The target is LolA from Chitinophagaceae, a carrier protein that ferries lipoproteins to the bacterial outer membrane. Its binding site combines strands, helices and loops, with many hydrophobic side chains and some polar ones. The binder is a 64-residue miniprotein with two helices. All structures and binding effects here are predicted by computer, not measured.

Target sequence: MIKKSTIPFLFLLLAAGQFAIAQKMTSFGQSGSDAKAILDAASKKFKTYRSAKAAFILKISTTDNKSLDTKKGSILLKGNKFNVQLAGQEIFCDGKTIWTYNKDTKEVQVNNYQPKPGSISPESLFNDFYDKDFLYRLRATSRFHNRPVNVIEMTPLDKSKPYFKVIVLIDRQNKNVVSTEIFEKGGNRYTYEVEKFVPNAPATDTDFVFNKADYPGVDVVDLR

Starting binder: MKSNPAAVFQYFLQDLTEIVEKLQEVQKEGMKDRKKYQEVLQELIDTMSLYVDLFNAIEKEAEQ

Computed backbone of the complex, before any changes:
Amino acid sequence: MIKKSTIPFLFLLLAAGQFAIAQKMTSFGQSGSDAKAILDAASKKFKTYRSAKAAFILKISTTDNKSLDTKKGSILLKGNKFNVQLAGQEIFCDGKTIWTYNKDTKEVQVNNYQPKPGSISPESLFNDFYDKDFLYRLRATSRFHNRPVNVIEMTPLDKSKPYFKVIVLIDRQNKNVVSTEIFEKGGNRYTYEVEKFVPNAPATDTDFVFNKADYPGVDVVDLR
Amino acid sequence: MKSNPAAVFQYFLQDLTEIVEKLQEVQKEGMKDRKKYQEVLQELIDTMSLYVDLFNAIEKEAEQ
Repeated sequence: MIKKSTIPFLFLLLAAGQFAIAQKMTSFGQSGSDAKAILDAASKKFKTYRSAKAAFILKISTTDNKSLDTKKGSILLKGNKFNVQLAGQEIFCDGKTIWTYNKDTKEVQVNNYQPKPGSISPESLFNDFYDKDFLYRLRATSRFHNRPVNVIEMTPLDKSKPYFKVIVLIDRQNKNVVSTEIFEKGGNRYTYEVEKFVPNAPATDTDFVFNKADYPGVDVVDLR
Repeated sequence: MKSNPAAVFQYFLQDLTEIVEKLQEVQKEGMKDRKKYQEVLQELIDTMSLYVDLFNAIEKEAEQ
């Protein structure tokens, strides 16, 4: 079965950061100008962070809010190093070596971390994230888990997208994005909630390496 | 101000989720198709490298 997952959505959402389009939306309504100001504030706040540790929840539901799936994860980023825990997978990378540990199989694969020179540059992706395909609207102010939030609606201009709307919740006080909800044309909704976000979280080198001593019985598959 | 770094991070979480699901599938099959594992791993590496570079560029911008 060929997957029609949210990941085509994520690939398309790289273009979804077209905050320059929010400036164009102000010519059609006050909502676009307000949305841009809110997104700019969230951007400015996020730029103050030196590292990021996040616990998050992915919720998949139908349009009538019937739960189809829930996944929890965490990620720690610092410099060129990362630690990812999601769905029974633990991924460690110290910038040179990458470990992929599966809790169910109790096996870790070890590889060199060798990014290939890509057809997609960070600069190109960064620009595409801004410059395409969405109208922005400040839809409402509301509350989310006892916090006042701004509700930003993003509507794709490209009707071929597998989704028709994205709702972004931004905390009015600390300016962080706390939730995104993606409305798939097939009727499913994909909601990413930030359960806990720790800016500038302390991290040591041991957070980014796999230590066999911590995993009794692990089968090590060294593919370097 | 061309991007929202917090939105970039949310988008990154979505990409990461898909790749991890692919990785789980290959590992569940007992690594019998190591070529398939290597393809998924390379996708993970390239994606992580891209988002790490974006995060570092955003951080450097804030220092100035």

Each variant edits the incumbent, the best binder so far, and is compared with it.

## Variant 1

The edits are Y to D at position 11 and D to M at position 15, in the binder's first helix. Y11 rests against target F129, while D15 has no steady partner. How do these edits alter recognition of the target?

Result: Predicted recognition is essentially unchanged, and the starting design stays.

Binder D11 now touches the target's own F11, near its N-terminus, and M15 finds no lasting contact. The tyrosine's contact with target F129 appears dispensable.

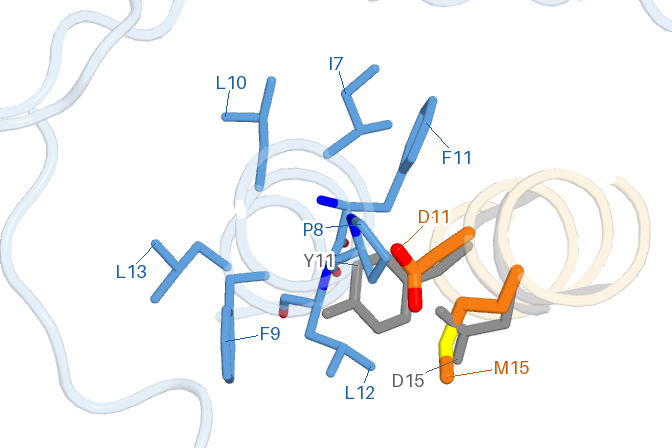
Positions 11 (Y to D) and 15 (D to M) with target residues I7 to L13, showing old side chains in gray, new ones in orange and the target in blue. In every panel, a dashed line is a polar contact in that particular model; only those that persist from model to model count as bonds in the text.

## Variant 2

The edits are Q to M at position 10, in the first helix, and L to Y at position 54, in the second. Q10 touches target V177 and T180, and L54 touches target P122, L125 and F126. What is your best estimate of the effect on binding?

Result: Binding strengthens, by this prediction. Both edits pass into the new incumbent.

M10 lies against target V177, Y192 and V194, while Y54 keeps only target F126. A flexible, nonpolar methionine plausibly suits that greasy patch better than an amide does, though the paired edits share the credit.

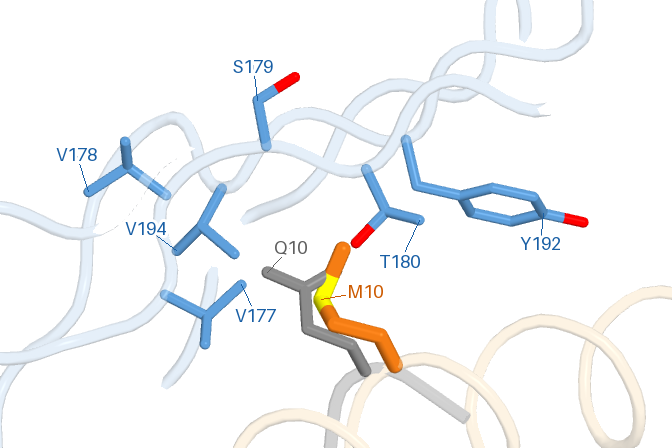
Q to M at position 10, with target V177, T180, Y192 and V194.

## Variant 3

The edits are Q to F at position 42 and V to K at position 52, both in the second helix. Q42 hydrogen-bonds to the backbone of target Q114 and touches target K116. V52 meets target N80. How should this variant rank against the incumbent?

Result: Far below it in predicted binding, so the edits are dropped.

F42 holds no steady contact, and K52 lies against target G79 and N80. Phenylalanine cannot replace the amide's hydrogen bond, and lysine brings charge close to target L77 and F82. Either could explain the decline.

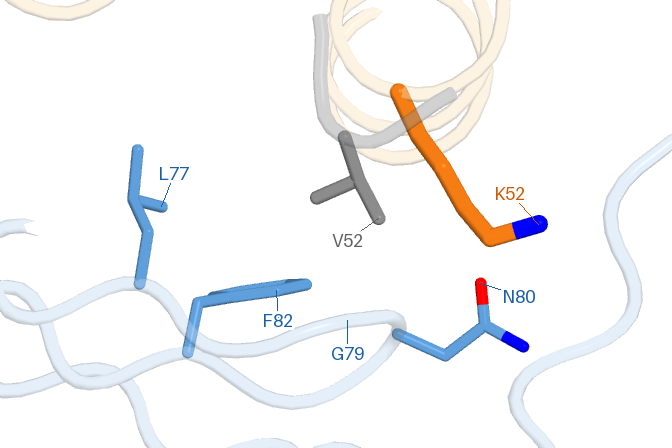
V to K at position 52, with target L77, G79, N80 and F82.

## Variant 4

The edits are Y to F at position 11 and M to F at position 48. Y11 touches target F129, and M48, in the second helix, touches target F82. Do these edits compromise binding?

Result: Yes, predicted binding is compromised. The incumbent stays.

F11 only grazes target I182, while F48 reaches target L77, N80, F82 and Y113. Binder F9, Y51 and F55 each lose a contact. Since position 11 tolerated a harsher edit earlier, the likelier cause is a rigid ring at 48 unsettling the surrounding fit.

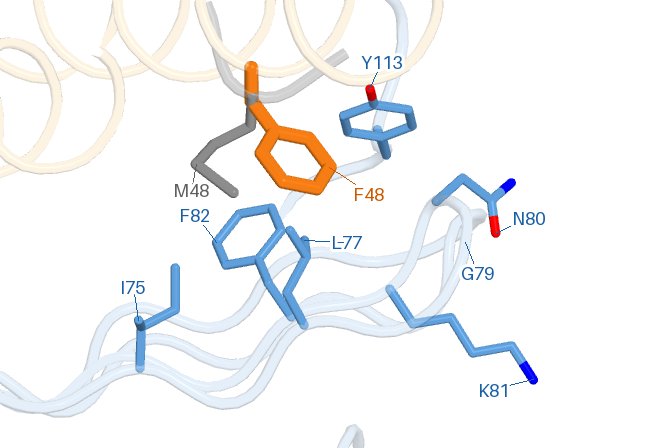
M to F at position 48, with target L77, N80, F82 and Y113.

## Variant 5

The edits are Q to Y at position 27 and I to V at position 58. Q27, at the end of the first helix, hydrogen-bonds to target Q89, N102 and Q109. I58, in the second helix, leans on target F46 and K47. What happens to recognition?

Result: Predicted recognition worsens greatly, and neither edit is kept.

The binder adopts a different pose, in which neither new residue has a steady partner. Glutamine's amide can both donate and accept hydrogen bonds, and a bulky tyrosine probably cannot reproduce that network. The shorter valine may also contribute.

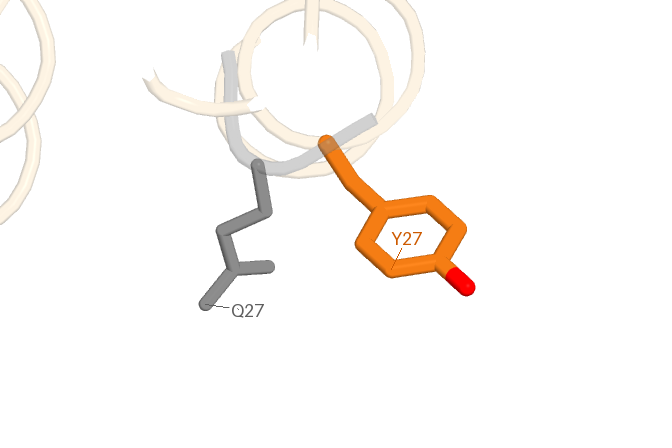
Q to Y at position 27, with the earlier binder overlaid on the variant's pose and no target residue within drawing range.

## Variant 6

The edits are Y to F at position 51 and I to L at position 58, both in the second helix. Y51 touches target L77, and I58 touches target F46 and K47. Would you expect binding to strengthen, weaken or hold?

Result: It holds, by this prediction, and the incumbent remains.

Both replacements keep the same partners. This suggests that the hydroxyl at 51 adds little and that either branching pattern fits at 58.

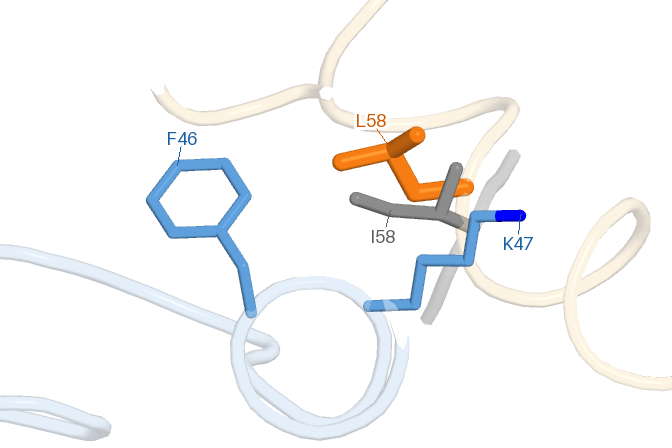
I to L at position 58, with target F46 and K47.

## Variant 7

The edits are A to L at position 7, early in the first helix, and E to R at position 59, late in the second. A7 touches target F129, and E59 forms a salt bridge with target R50. Where does this variant rank?

Result: Above the incumbent in predicted binding. It takes over, carrying both edits.

L7 reaches target L39, M154, V168 and V177. R59 still touches target R50, but without the salt bridge. The likely gain is leucine filling a hydrophobic pocket that alanine is too short to reach, although neither edit is tested alone.

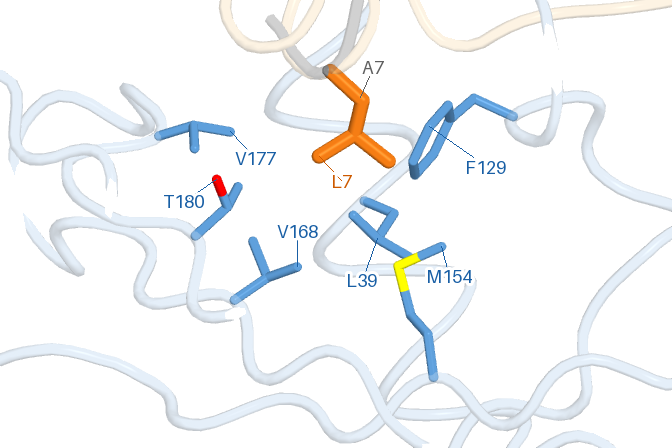
A to L at position 7, with target L39, F129, M154, V168 and V177.

## Variant 8

The edits are V to A at position 8 and D to Y at position 46. V8, in the first helix, touches target F126. D46, in the second, hydrogen-bonds to target S119 and the K116 backbone, and touches target I120. Does binding suffer?

Result: No, predicted binding is intact but no better, so the edits are left behind.

A8 just brushes target F126, and Y46 has no steady contact. The aspartate's hydrogen bonds may be worth little because water can take their place along this loop.

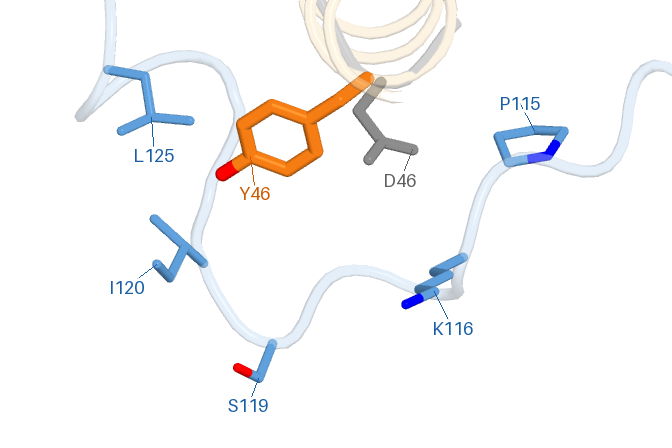
D to Y at position 46, with target K116, S119 and I120.

## Variant 9

The edits are V to N at position 8 and F to L at position 55. V8 touches target F126, while F55, in the second helix, spreads across target F46, Y49, R50 and S51. How does recognition respond?

Result: Predicted recognition is about the same. The incumbent stands.

N8 still meets target F126, and L55 retains only target F46. Position 8 seems permissive, and one hydrophobic contact may suffice at 55.

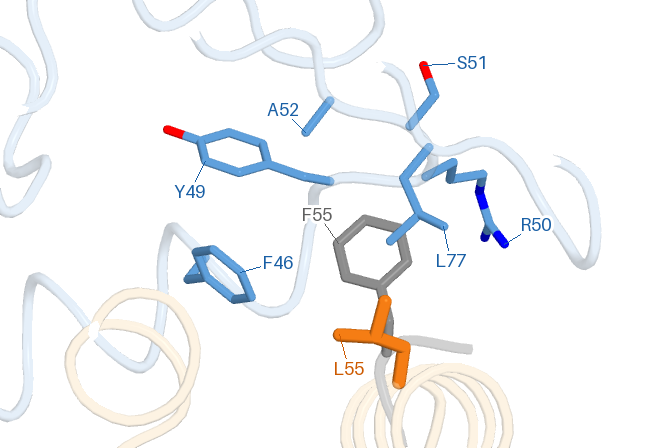
F to L at position 55, with target F46, Y49, R50 and S51.

## Variant 10

The edits are V to L at position 52 and Y to F at position 54. V52 touches target N80, and Y54 touches target F126. What would you estimate for binding?

Result: It is preserved, by this prediction, and neither edit is adopted.

L52 adds target L77 and F82 without evident benefit. F54 keeps target F126, suggesting that the tyrosine's hydroxyl is unnecessary.

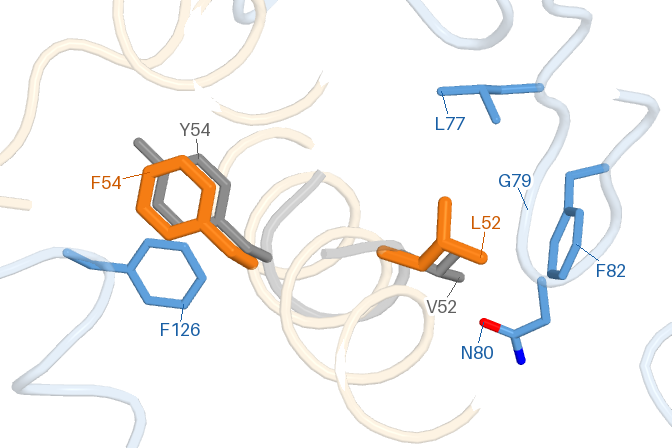
Positions 52 (V to L) and 54 (Y to F), with target L77, N80, F82 and F126.

## Variant 11

The edits are L to F at position 16 and V to G at position 20, both in the first helix. L16 touches target V84, and V20 sits against target L86, Q89 and I91. How does this variant compare with the incumbent?

Result: It ranks below in predicted binding and is set aside.

F16 spreads over target F56, V84, Q85 and L86, while G20 scarcely reaches target Q89. Glycine removes side-chain packing and tends to destabilise helices, and the larger ring may crowd the strands. The two effects cannot be separated here.

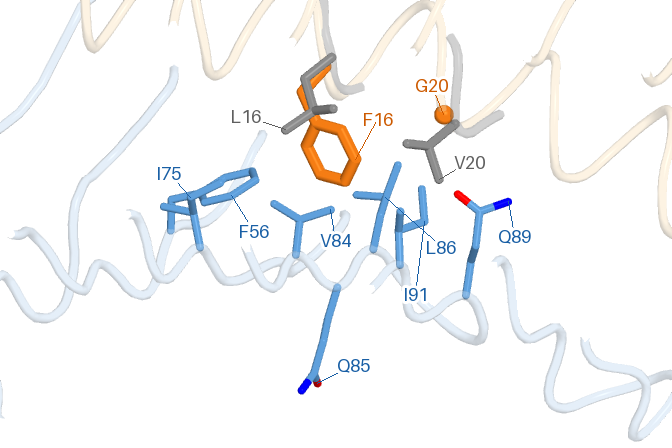
Positions 16 (L to F) and 20 (V to G), with target F56, V84, L86, Q89 and I91.

## Variant 12

The edits are D to K at position 15 and V to A at position 20. D15 skims target S124 and L125, and V20 contacts target L86, Q89 and I91. Is binding compromised?

Result: No, predicted binding stays about level. The incumbent is retained.

K15 skims target L125, and A20 keeps target L86. Reversing the charge at 15 seems to matter little. Alanine, unlike glycine, favors a helix and leaves a methyl group for packing, which may be enough at 20.

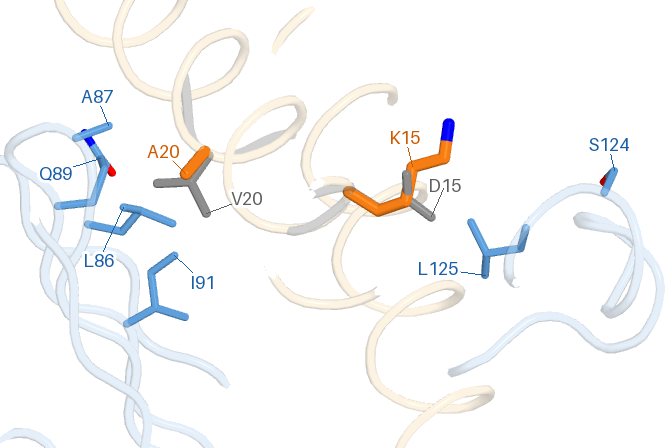
Positions 20 (V to A) and 15 (D to K), with target L86, Q89, I91, S124 and L125.

## Variant 13

The edits are D to H at position 15 and Q to A at position 24. D15 lies lightly against target S124 and L125. Q24, in the first helix, hydrogen-bonds to target Q89, N102 and D104. How is recognition affected?

Result: Predicted recognition is effectively unchanged, as is the incumbent.

H15 rests on target L125, and A24 touches target Q89 with no side-chain hydrogen bonds. Those bonds appear expendable, perhaps because binder Q27 also engages target Q89 and N102.

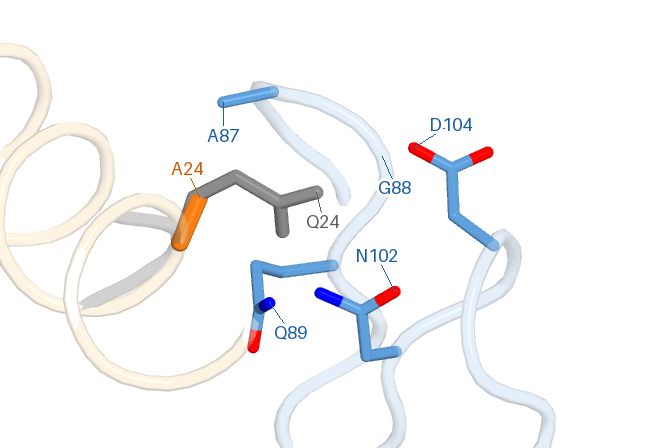
Q to A at position 24, with target Q89, N102 and D104.

## Variant 14

The edits are Q to E at position 27 and F to L at position 55. Q27 bonds to target Q89, N102 and Q109, and F55 covers target F46, Y49, R50 and S51. Is binding strengthened, weakened or preserved?

Result: Greatly weakened, by this prediction. The edits are discarded.

The pose changes, leaving both new residues without steady contacts. L55 was tolerated in variant 9, so suspicion falls on E27. Glutamate has nearly glutamine's shape, but it carries a charge and normally cannot donate hydrogen bonds.

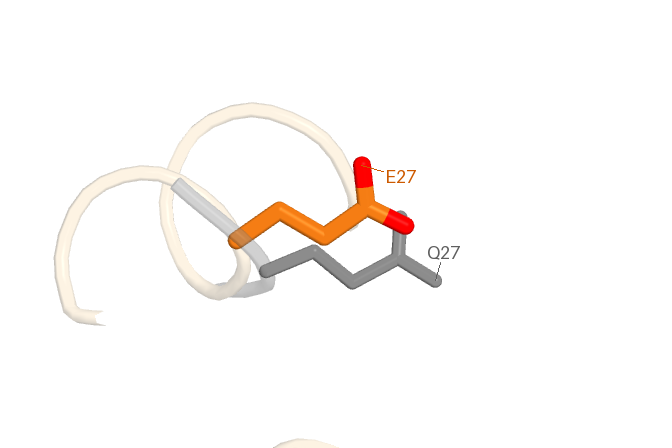
Q to E at position 27, with the earlier binder overlaid on the variant's pose and no target residue within drawing range.

## Variant 15

The edits are V to S at position 20 and Q to Y at position 27. V20 nestles against target L86, Q89 and I91, and Q27 bonds to target Q89, N102 and Q109. Where would you place this variant?

Result: Far below the incumbent in predicted binding, and it goes no further.

The binder cannot be placed reliably, so its new contacts are unknown. Serine may suit the hydrophobic spot at 20 poorly, but losing Q27 is the common thread with variants 5 and 14.

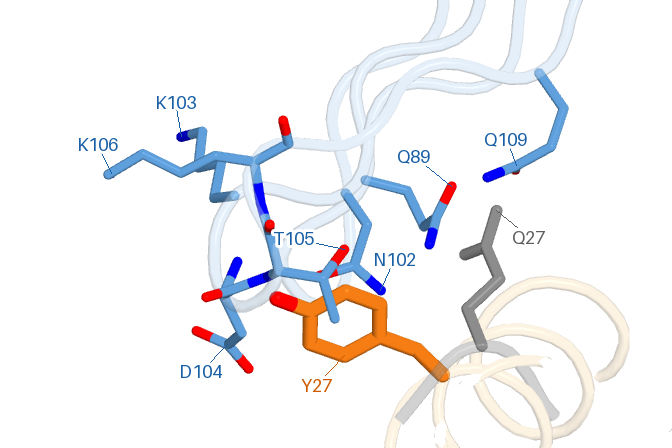
Q to Y at position 27, with the variant overlaid on the earlier pose beside target Q89, N102, D104 and Q109.

## Variant 16

The edits are D to E at position 15 and R to G at position 59. D15 grazes target S124 and L125, and R59 lies against target R50. Do these edits harm binding?

Result: No, predicted binding is intact, with no clear gain. The incumbent stays.

E15 touches target L125, and G59 makes only faint contact with target K47 and Y49. Arginine thus seems unnecessary at 59, which further points to L7 as the source of the gain in variant 7.

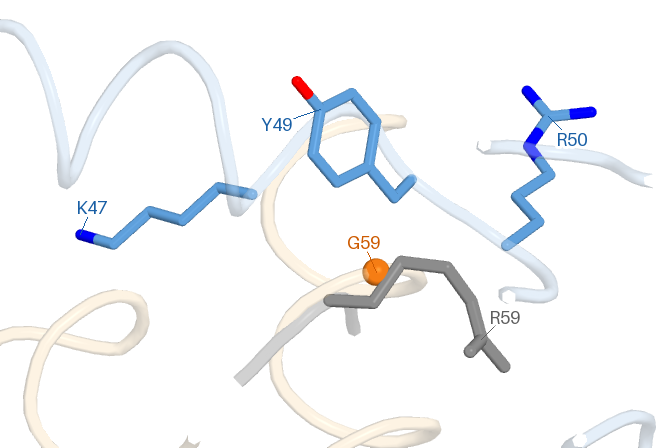
R to G at position 59, with target K47, Y49 and R50.

## The resulting design

The best design overall is variant 7, which combines L7, M10, Y54 and R59. Its predicted binding is far better than that of the starting design, and its interface is modelled with confidence.

Final binder: MKSNPALVFMYFLQDLTEIVEKLQEVQKEGMKDRKKYQEVLQELIDTMSLYVDYFNAIRKEAEQ

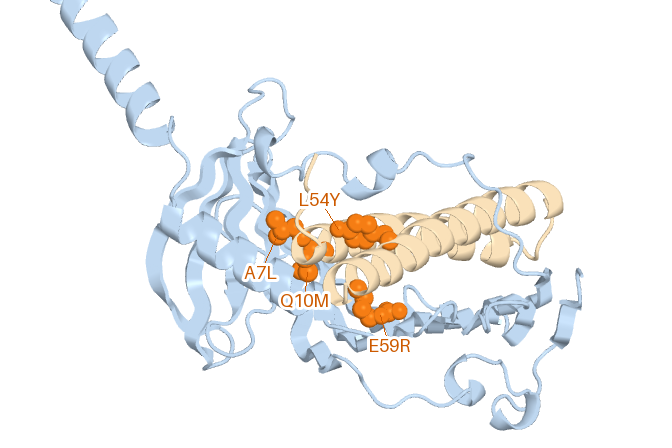
The whole final complex, with the target in pale blue, the binder in pale orange and side chains that differ from the start as orange spheres.

The predictions favor hydrophobic side chains early in the first helix: leucine at 7 for the pocket around target L39, M154, V168 and V177, and methionine at 10 against target Y192 and V194. They also favor glutamine at 27, bonding to target Q89, N102 and Q109, since every variant that replaces it fares far worse. These readings all rest on paired edits.

Less certainly, they favor keeping L16, Q42 and M48, with a small nonpolar residue at 20 and an aliphatic one at 52. Either ring tried serves at 51 and 54, and isoleucine or leucine serves at 58. Binder positions 8, 15, 24, 46 and 59 appear forgiving.

The edits to avoid, by these predictions, are tyrosine or glutamate at 27 and, more tentatively, phenylalanine at 16, 42 or 48, glycine or serine at 20, and lysine at 52. Extra contacts alone are a poor guide: this target appears to reward side chains that fill available hydrophobic space while leaving the polar anchor at 27 in place.